Biochemist: The target is an EfeO-type cupredoxin-like domain-containing protein from Nitrospirota, possibly one domain of it: MRRSLMALTGLLLMTGCAGLPQTSRTAIIHEVKFEANLAPADLTVHVGDEIRWVNHRTLPVLIDIPGLNADMLSCDRGFTGMMGGVTELKELEPSKSASLCFSKPIVISYNARMKSADPGGMKIEPGTIRVVGSAQ

The starting nanobody, numbered sequentially like the target, is: QVQLQESGGGLVEAGGSLRLSCLGSGLLSSLKQIGWFRQAPGKEREFVASIGTYETKTNYADSVKGRFTISRDNAKNTVYLQMSSLKPEDTAVYYCAGLFYDLSMVWGQGTQVTVSS

In silico complex, binder last:
């Protein structure tokens, strides 16, 4: 009787090492805070990550993202517009947050329009979101 | 200052068509978006359609998609709502509204649309 049948078990061990699957990436949450200033003003994230704006100010902040539309997104929380669709202009009340997840690589420029206590006062700071491809 | 005035409302049979107009005093381009809302008796005001001032991107409520078309004529300072395939449930007061870049809004006085069965 040939014990050469047992050589098949050794062959299975070698196939398991040569092509290990790439570990899938867990999406992460990147906070962008409104305090005295917009921070961070320039943020790099991966496709599918959550960008979460949080208003730590005592007055509303307007998040103004020209050209934002649903085709760019895999999620939105709080960006539903009063005028339908995904709003380009989100008013974020004190202590509230709003989020976007982008579905493709893109560079987004936006303005943080931070209301002040002065009558008609507004502080405007530019922000950038750089969405890079997956696998990082 | 922007003021909005609606016109074109009225009584129409089901399956019919109607075009609403929203004439602005002042520059409509000072608005980020312009749109239409409606309020039926005993119901909350609801969004109908909107158009951007420079990107011409349109949005529609699901209940009107494919039946209503919003358009803009900058030379006439006017936004239109072309309504077709009208249903009794489209009966409402229709309001034109503009959204400024600071999220403040301006509203027209409304025009009645009544769709008879």
């Amino acid at each position: 009787m040939r014990r050469s049948l047992m050589a098949l078990t050794g062959l299975l061990l070698m196939t398991g090492c040569a092509g290990l699957p790439q570990t899938s990436r867990t999406a992460i949450i990147h906070e962008v805070k409104f305090e005295a200033n917009l921070a961070p003003a320039d943020l790099t994230v991966h496709v599918g990550d959550e960008i979460r704006w949080v208003n730590h100010r005592t007055l509303p902040v307007l998040i103004d993202i020209p050209g934002l539309n649903a085709d760019m997104l895999s999620c939105d929380r709080g960006f539903t517009g009063m005028m339908g669709g995904v709003t380009e202009l989100k008013e974020l009340e004190p202590s509230k947050s709003a989020s976007l997840c982008f579905s493709k690589p893109i560079v987004i420029s936006y303005n943080a329009r931070m209301k002040s206590a002065d009558p008609g006062g507004m502080k405007i700071e530019p922000g950038t979101i750089r969405v890079v491809g997956s696998a990082q | 200052q922007v003021q909005l005035q609606e016109s074109g409302g009225g009584l129409v049979e089901a399956g019919g068509s109607l075009r609403l107009s929203c004439l602005g005093s002042g520059l409509l381009s000072s608005l980020k978006q312009i749109g239409w809302f409606r309020q039926a008796p005993g119901k909350e005001r609801e969004f109908v359609a909107s158009i951007g001032t420079y990107e011409t991107k349109t949005n529609y409520a699901d209940s009107v998609k494919g039946r209503f078309t919003i358009s803009r004529d900058n030379a006439k300072n006017t936004v239109y709502l072309q309504m077709s395939s009208l249903k009794p449930e489209d009966t409402a007061v229709y309001y034109c509204a503009g959204l400024f870049y600071d999220l403040s809004m301006v509203w027209g006085q409304g025009t009645q649309v009544t769709v008879s069965s």

Structural biologist: All structures and effects on binding here are computed, not measured.

Biochemist: What happens with serine 50 to asparagine, in the binder's CDR2?

Structural biologist: Ser50 packs against the target's Met83 and hydrogen-bonds to its backbone. The edit is predicted to be harmful. No reliable binding pose emerges, perhaps because the longer side chain cannot make that bond in the same space.

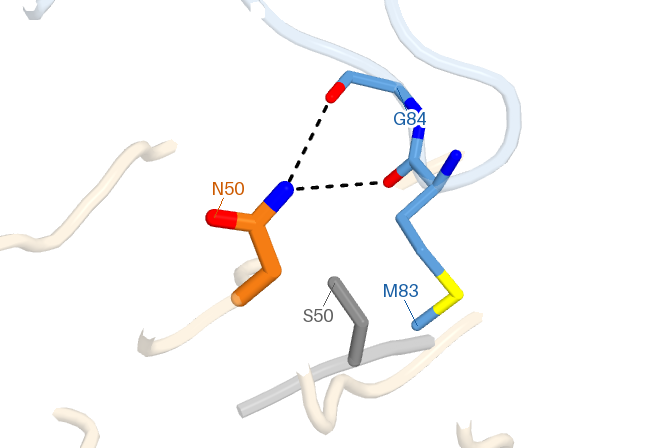
Serine 50 to asparagine near target Met83 and Gly84, with the old side chain gray, the new one orange and target residues blue. The close-ups each come from a single predicted structure, whose polar contacts are dashed; the text goes by what most predictions agree on, which may be fewer bonds.

Biochemist: What about alanine 97 to glutamate, glycine 98 to leucine, tyrosine 101 to leucine and leucine 103 to phenylalanine, all in CDR3?

Structural biologist: Ala97 grazes the target's Met83, and Gly98 has no consistent contact. Tyr101 brushes the target's Leu89, while Leu103 rests against it. This combination is predicted to be harmful. Its placement is uncertain; added bulk or charge could be responsible, but no edit can be singled out.

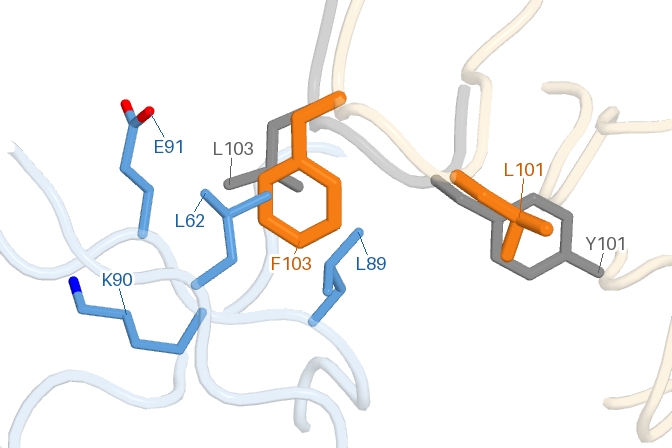
Leucine 103 to phenylalanine and tyrosine 101 to leucine, overlaid on the earlier pose, near target Leu62, Leu89, Lys90 and Glu91.

Biochemist: And lysine 32 to isoleucine, lysine 57 to asparagine and leucine 99 to arginine?

Structural biologist: Lys32, in CDR1, forms a salt bridge with the target's Glu88. Lys57, in CDR2, lies against the target's Asn69, and Leu99 against its Met83. The prediction is that the set is harmful. There is no dependable pose, and either removing the salt bridge or putting a charge beside methionine might contribute.

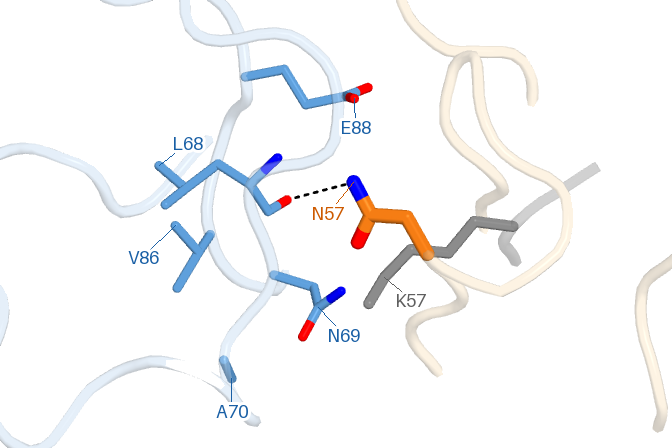
Lysine 57 to asparagine near target Leu68, Asn69, Ala70, Val86 and Glu88.

Biochemist: Suppose we combine glutamine 33 to glutamate, serine 50 to aspartate and alanine 97 to glutamine.

Structural biologist: All three sit at the target's Met83: Gln33 packs against it, Ser50 bonds to its backbone and Ala97 skims it. Together the edits are predicted to be harmful. The complex becomes uncertain, possibly because burying two carboxylates around a nonpolar side chain is costly.

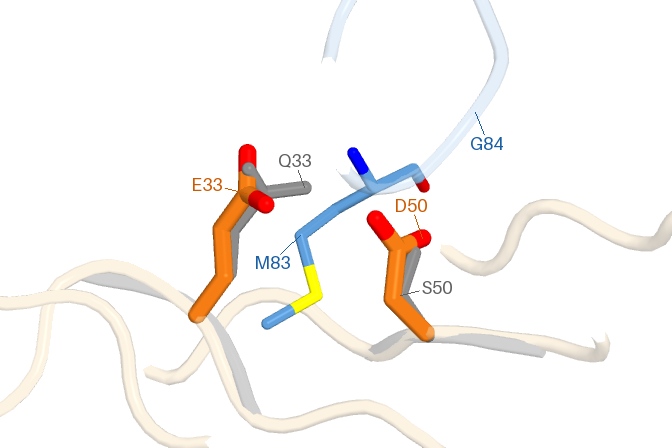
Glutamine 33 to glutamate and serine 50 to aspartate, overlaid on the earlier pose, near target Met83 and Gly84.

Biochemist: How does lysine 32 to tyrosine fare?

Structural biologist: Lys32 lies against the target's Glu88 and pairs with its charge. The edit is predicted to be helpful, making this the best design so far. Tyr32 hydrogen-bonds to the target's Thr87 and to both the side chain and backbone of Glu88, and packs against Glu88 and Leu89. A broad ring with a hydroxyl seems to more than repay the lost salt bridge.

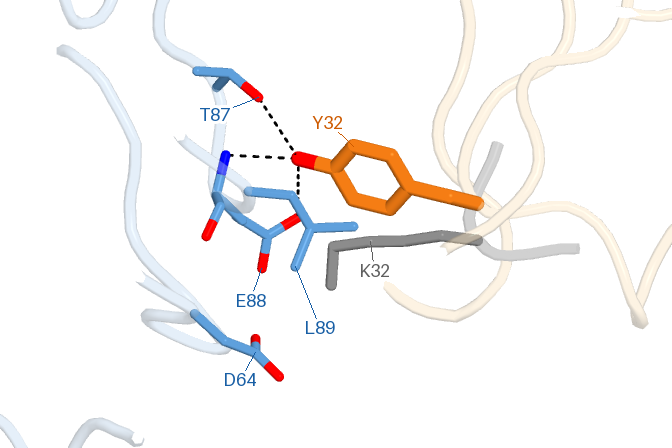
Lysine 32 to tyrosine near target Asp64, Thr87, Glu88 and Leu89.

Biochemist: With Tyr32 in place, what does leucine 99 to lysine do?

Structural biologist: Leu99 nestles against the target's Met82 and Met83. Lysine is predicted to be very harmful. No credible pose remains, probably because methionines suit a hydrocarbon neighbor and offer nothing to offset a charge. That would fit the earlier variant with arginine here too.

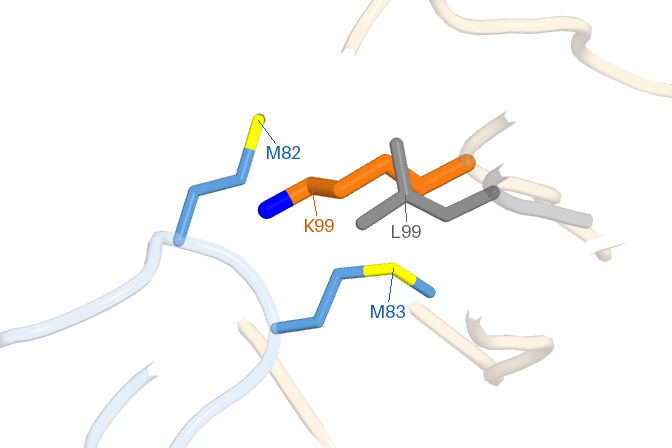
Leucine 99 to lysine near target Met82 and Met83.

Biochemist: What about glycine 52 to valine, lysine 57 to arginine and tyrosine 101 to arginine?

Structural biologist: Gly52, in CDR2, has no regular partner. Lys57 now only brushes the target's Gly67, Leu68, Asn69 and Glu88, and Tyr101 lies against its Leu89. These edits are predicted to be very helpful, and all three enter the best design so far.

Arg101 forms salt bridges with the target's Asp64 and Glu88, packs against Glu88 and Leu89, and makes a backbone hydrogen bond with its Arg113, despite their like charges. Arg57 settles against Asn69, while Val52 makes no lasting contact. Elsewhere, the binder's Tyr54 gains packing and a hydrogen bond with Glu88, Leu103 reaches the target's Leu62, and Tyr32 loses its bond to the Glu88 side chain. The salt bridges are an appealing explanation, though this variant cannot apportion credit.

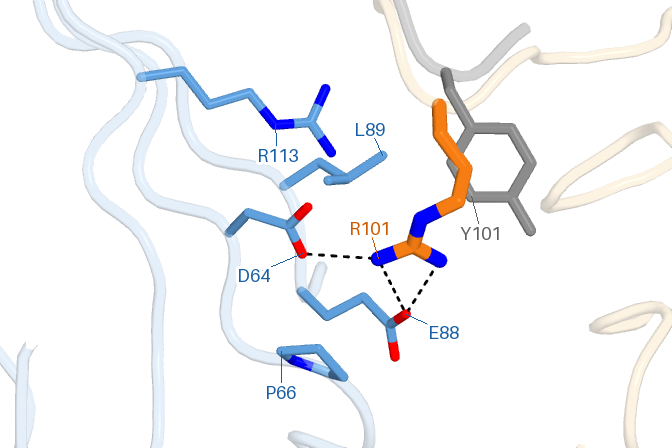
Tyrosine 101 to arginine near target Asp64, Pro66, Glu88, Leu89 and Arg113.

Biochemist: From there, consider tyrosine 32 to glutamate, glycine 98 to serine, arginine 101 to lysine and aspartate 102 to serine.

Structural biologist: Tyr32 and Arg101 both engage the target's Glu88 and Leu89, with Arg101 also reaching Asp64. Gly98 just meets the target's Met83, and Asp102 its Arg113. The variant is predicted to be very harmful and has no trustworthy pose. Glu32 may repel Glu88, and lysine may span two carboxylates less well than arginine, but these effects are not separated.

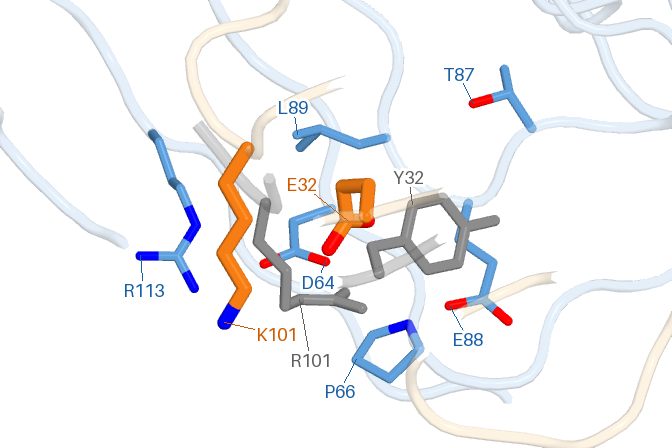
Arginine 101 to lysine and tyrosine 32 to glutamate near target Asp64, Thr87, Glu88, Leu89 and Arg113.

Biochemist: What if the only edit is arginine 101 to tyrosine, restoring the starting residue?

Structural biologist: Arg101 bridges the target's Asp64 and Glu88 and also contacts Leu89 and Arg113. Reverting it is predicted to be highly harmful. Tyr101 keeps only the packing on Leu89, and the binder's Glu55 ends up near the like-charged Glu88. This isolates Arg101 as a major contributor, most likely because it complements the acidic pair.

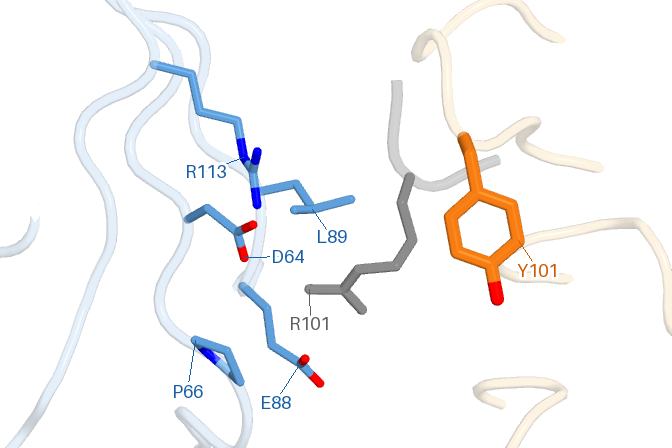
Arginine 101 to tyrosine near target Asp64, Pro66, Glu88, Leu89 and Arg113.

Biochemist: And tyrosine 54 to lysine, asparagine 59 to methionine and phenylalanine 100 to isoleucine?

Structural biologist: In CDR2, Tyr54 hydrogen-bonds to the target's Glu88, and Asn59 lies against its Gly84. Phe100 grazes the target's Leu89. The three together are predicted to be very harmful.

Met59 covers Gly84 and Gly85, but Lys54 and Ile100 find no stable partners. The binder's Phe47 loses Gly84 and Leu99 loses Met83, while Phe37 gains Met82 and Arg57 moves from the target's Asn69 to Ala70. This suggests a shift in fit that costs more than it adds.

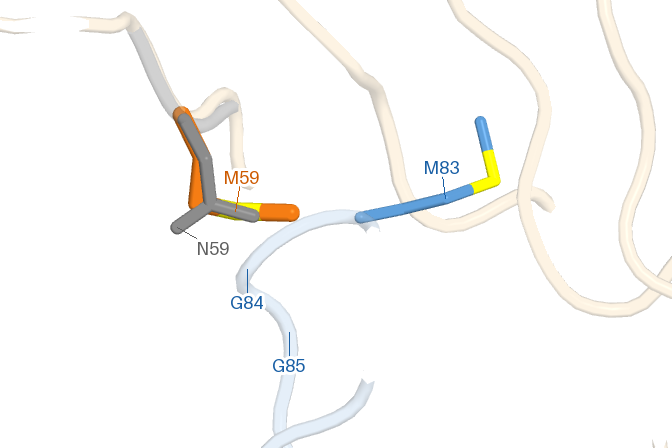
Asparagine 59 to methionine, with the old binder overlaid on the new pose, near target Met83, Gly84 and Gly85.

Biochemist: How about arginine 57 to leucine, alanine 97 to serine and arginine 101 to glutamine?

Structural biologist: Arg57 rests on the target's Asn69, Ala97 skims its Met83, and Arg101 pairs with its Asp64 and Glu88. The predicted effect is very harmful. The binder cannot be placed reliably. Neutral glutamine cannot form those salt bridges, a plausible cause, although the other edits may contribute.

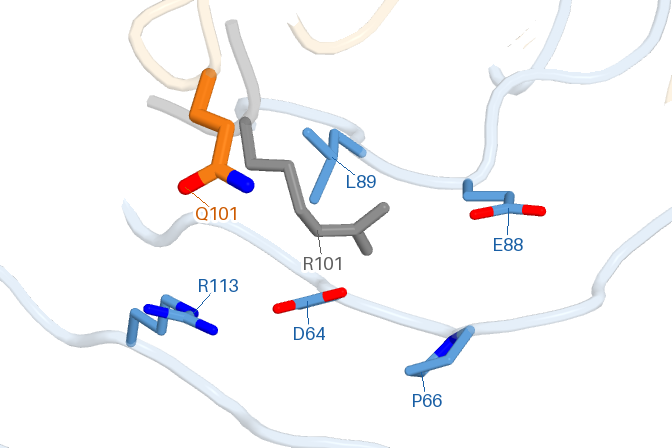
Arginine 101 to glutamine near target Asp64, Pro66, Glu88, Leu89 and Arg113.

Biochemist: What does serine 50 to threonine do?

Structural biologist: Ser50 still sits against the target's Met83, bonded to its backbone. Threonine is predicted to be very harmful, leaving no convincing pose. It keeps a hydroxyl and adds only a methyl group, so, as with asparagine, I suspect there is too little room.

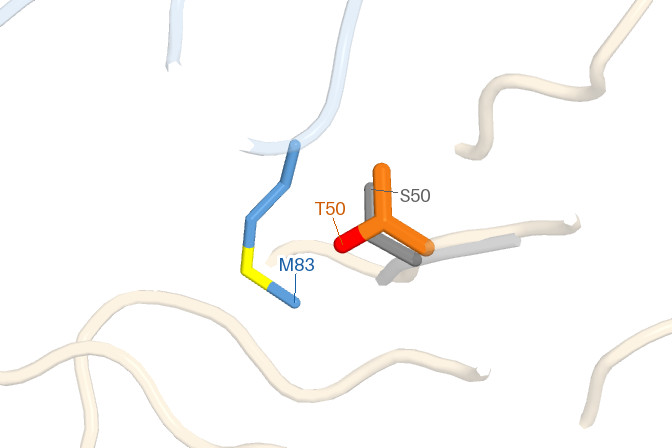
Serine 50 to threonine beside target Met83.

Biochemist: And isoleucine 34 to leucine, in CDR1?

Structural biologist: Ile34 has only a glancing contact with the target's Met83. This edit is predicted to be harmless, with essentially no change, and is not carried forward. Leu34 is just as peripheral, which presumably explains why a similar hydrophobic residue serves equally well.

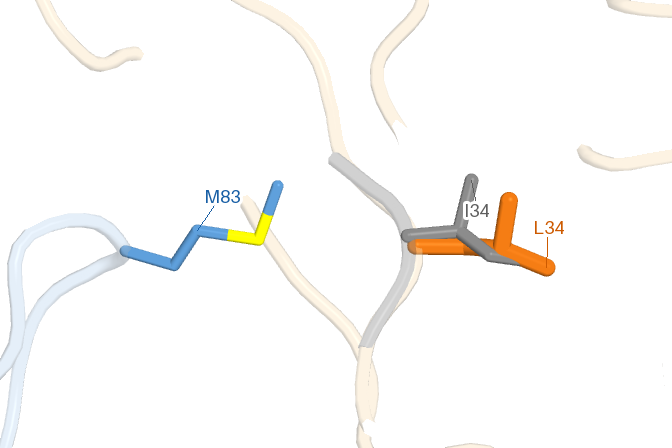
Isoleucine 34 to leucine beside target Met83.

Biochemist: Take tyrosine 54 to phenylalanine, arginine 57 to lysine and arginine 101 to serine.

Structural biologist: Tyr54 hydrogen-bonds to the target's Glu88, Arg57 meets its Asn69, and Arg101 spans its Asp64 and Glu88. In combination, the edits are predicted to be very harmful. The pose is unresolved. Ser101 is short and uncharged, so lost salt bridges are again a likely factor, with the other edits' share unknown.

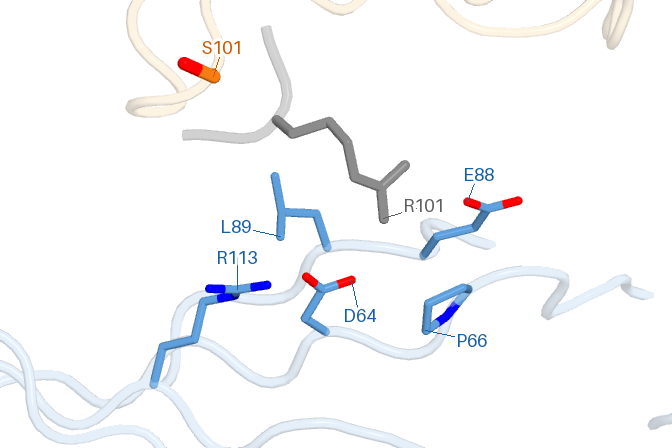
Arginine 101 to serine near target Asp64, Pro66, Glu88, Leu89 and Arg113.

Biochemist: What about isoleucine 34 to valine, threonine 53 to valine, tyrosine 54 to serine and serine 104 to asparagine?

Structural biologist: Ile34 brushes the target's Met83, and Tyr54 packs and hydrogen-bonds with its Glu88. Thr53 in CDR2 and Ser104 in CDR3 have no consistent partners. This set is predicted to be helpful and becomes the best design so far.

Val34 still grazes Met83, the other three make no persistent contact, and the binder's Glu55 comes near Glu88. The contacts do not explain the gain, though they show that Tyr54's bond is dispensable in this combination.

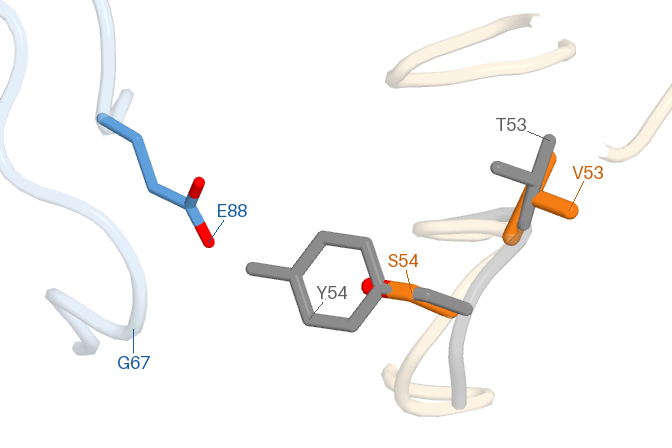
Tyrosine 54 to serine and threonine 53 to valine near target Gly67 and Glu88.

Biochemist: On that design, how does glycine 35 to phenylalanine fare?

Structural biologist: Gly35, in CDR1, lightly touches the target's Met83. Phenylalanine there is predicted to be very harmful. No clear pose survives, perhaps because the ring fills space that Met83 needs.

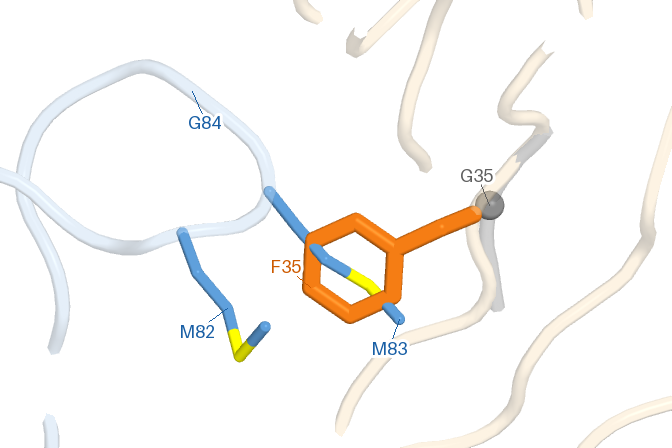
Glycine 35 to phenylalanine, overlaid on the earlier pose, near target Met82, Met83 and Gly84.

Biochemist: And tyrosine 32 to arginine, serine 50 to histidine, glycine 98 to serine and phenylalanine 100 to glycine?

Structural biologist: Tyr32 bonds to the backbone of the target's Glu88 and packs against Glu88 and Leu89, while Ser50 bonds to the backbone of its Met83. Gly98 and Phe100 skim Met83 and Leu89, respectively. The variant is predicted to be very harmful, with no reliable placement. Crowding by His50 would fit the other edits at that position, but losing two aromatic rings could also matter.

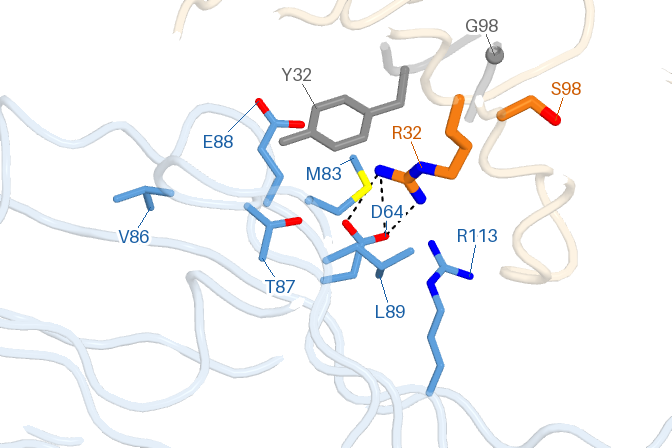
Tyrosine 32 to arginine and glycine 98 to serine near target Asp64, Met83, Thr87, Glu88 and Leu89.

Biochemist: Which design comes out best overall?

Structural biologist: The one carrying Tyr32, Val34, Val52, Val53, Ser54, Arg57, Arg101 and Asn104. It is predicted to bind far better than the start, with a confidently modelled interface: QVQLQESGGGLVEAGGSLRLSCLGSGLLSSLYQVGWFRQAPGKEREFVASIVVSETRTNYADSVKGRFTISRDNAKNTVYLQMSSLKPEDTAVYYCAGLFRDLNMVWGQGTQVTVSS

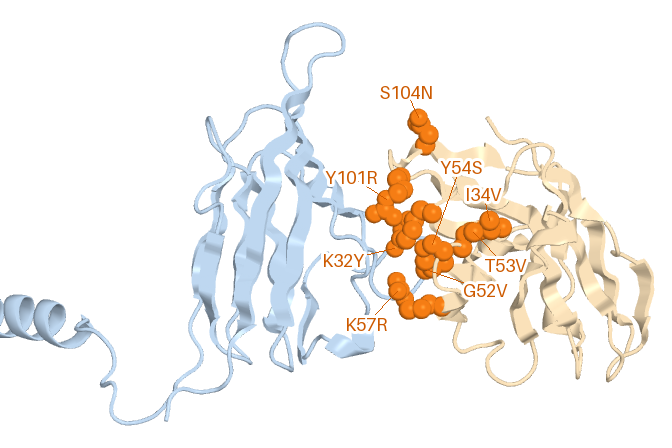
The final complex, with the target pale blue, the binder pale orange and side chains that differ from the start as orange spheres.

Biochemist: So what does this target want from a binder?

Structural biologist: The predictions favor a snug, uncharged pocket for the target's Met83, lined by the binder's Gln33, Leu99 and framework Phe37 and Phe47. Small Ser50 bonds to the Met83 backbone, and Gly35 appears to leave room. Alongside, the binder's Met105 covers the target's Met82, and Asn59 its Gly84.

At the target's acidic Asp64 and Glu88, they favor arginine at binder position 101 to bridge both, and tyrosine at 32 to bond to the Glu88 backbone and cover Leu89. In the final model, the binder's Arg57 also pairs with Glu88 and bonds to the backbone of the target's Leu68, while Leu103 packs against the target's Leu62, Leu89 and Glu91, though neither position is edited alone.

The predictions argue against enlarging binder positions 35 or 50, putting a positive charge at 99, or replacing Arg101.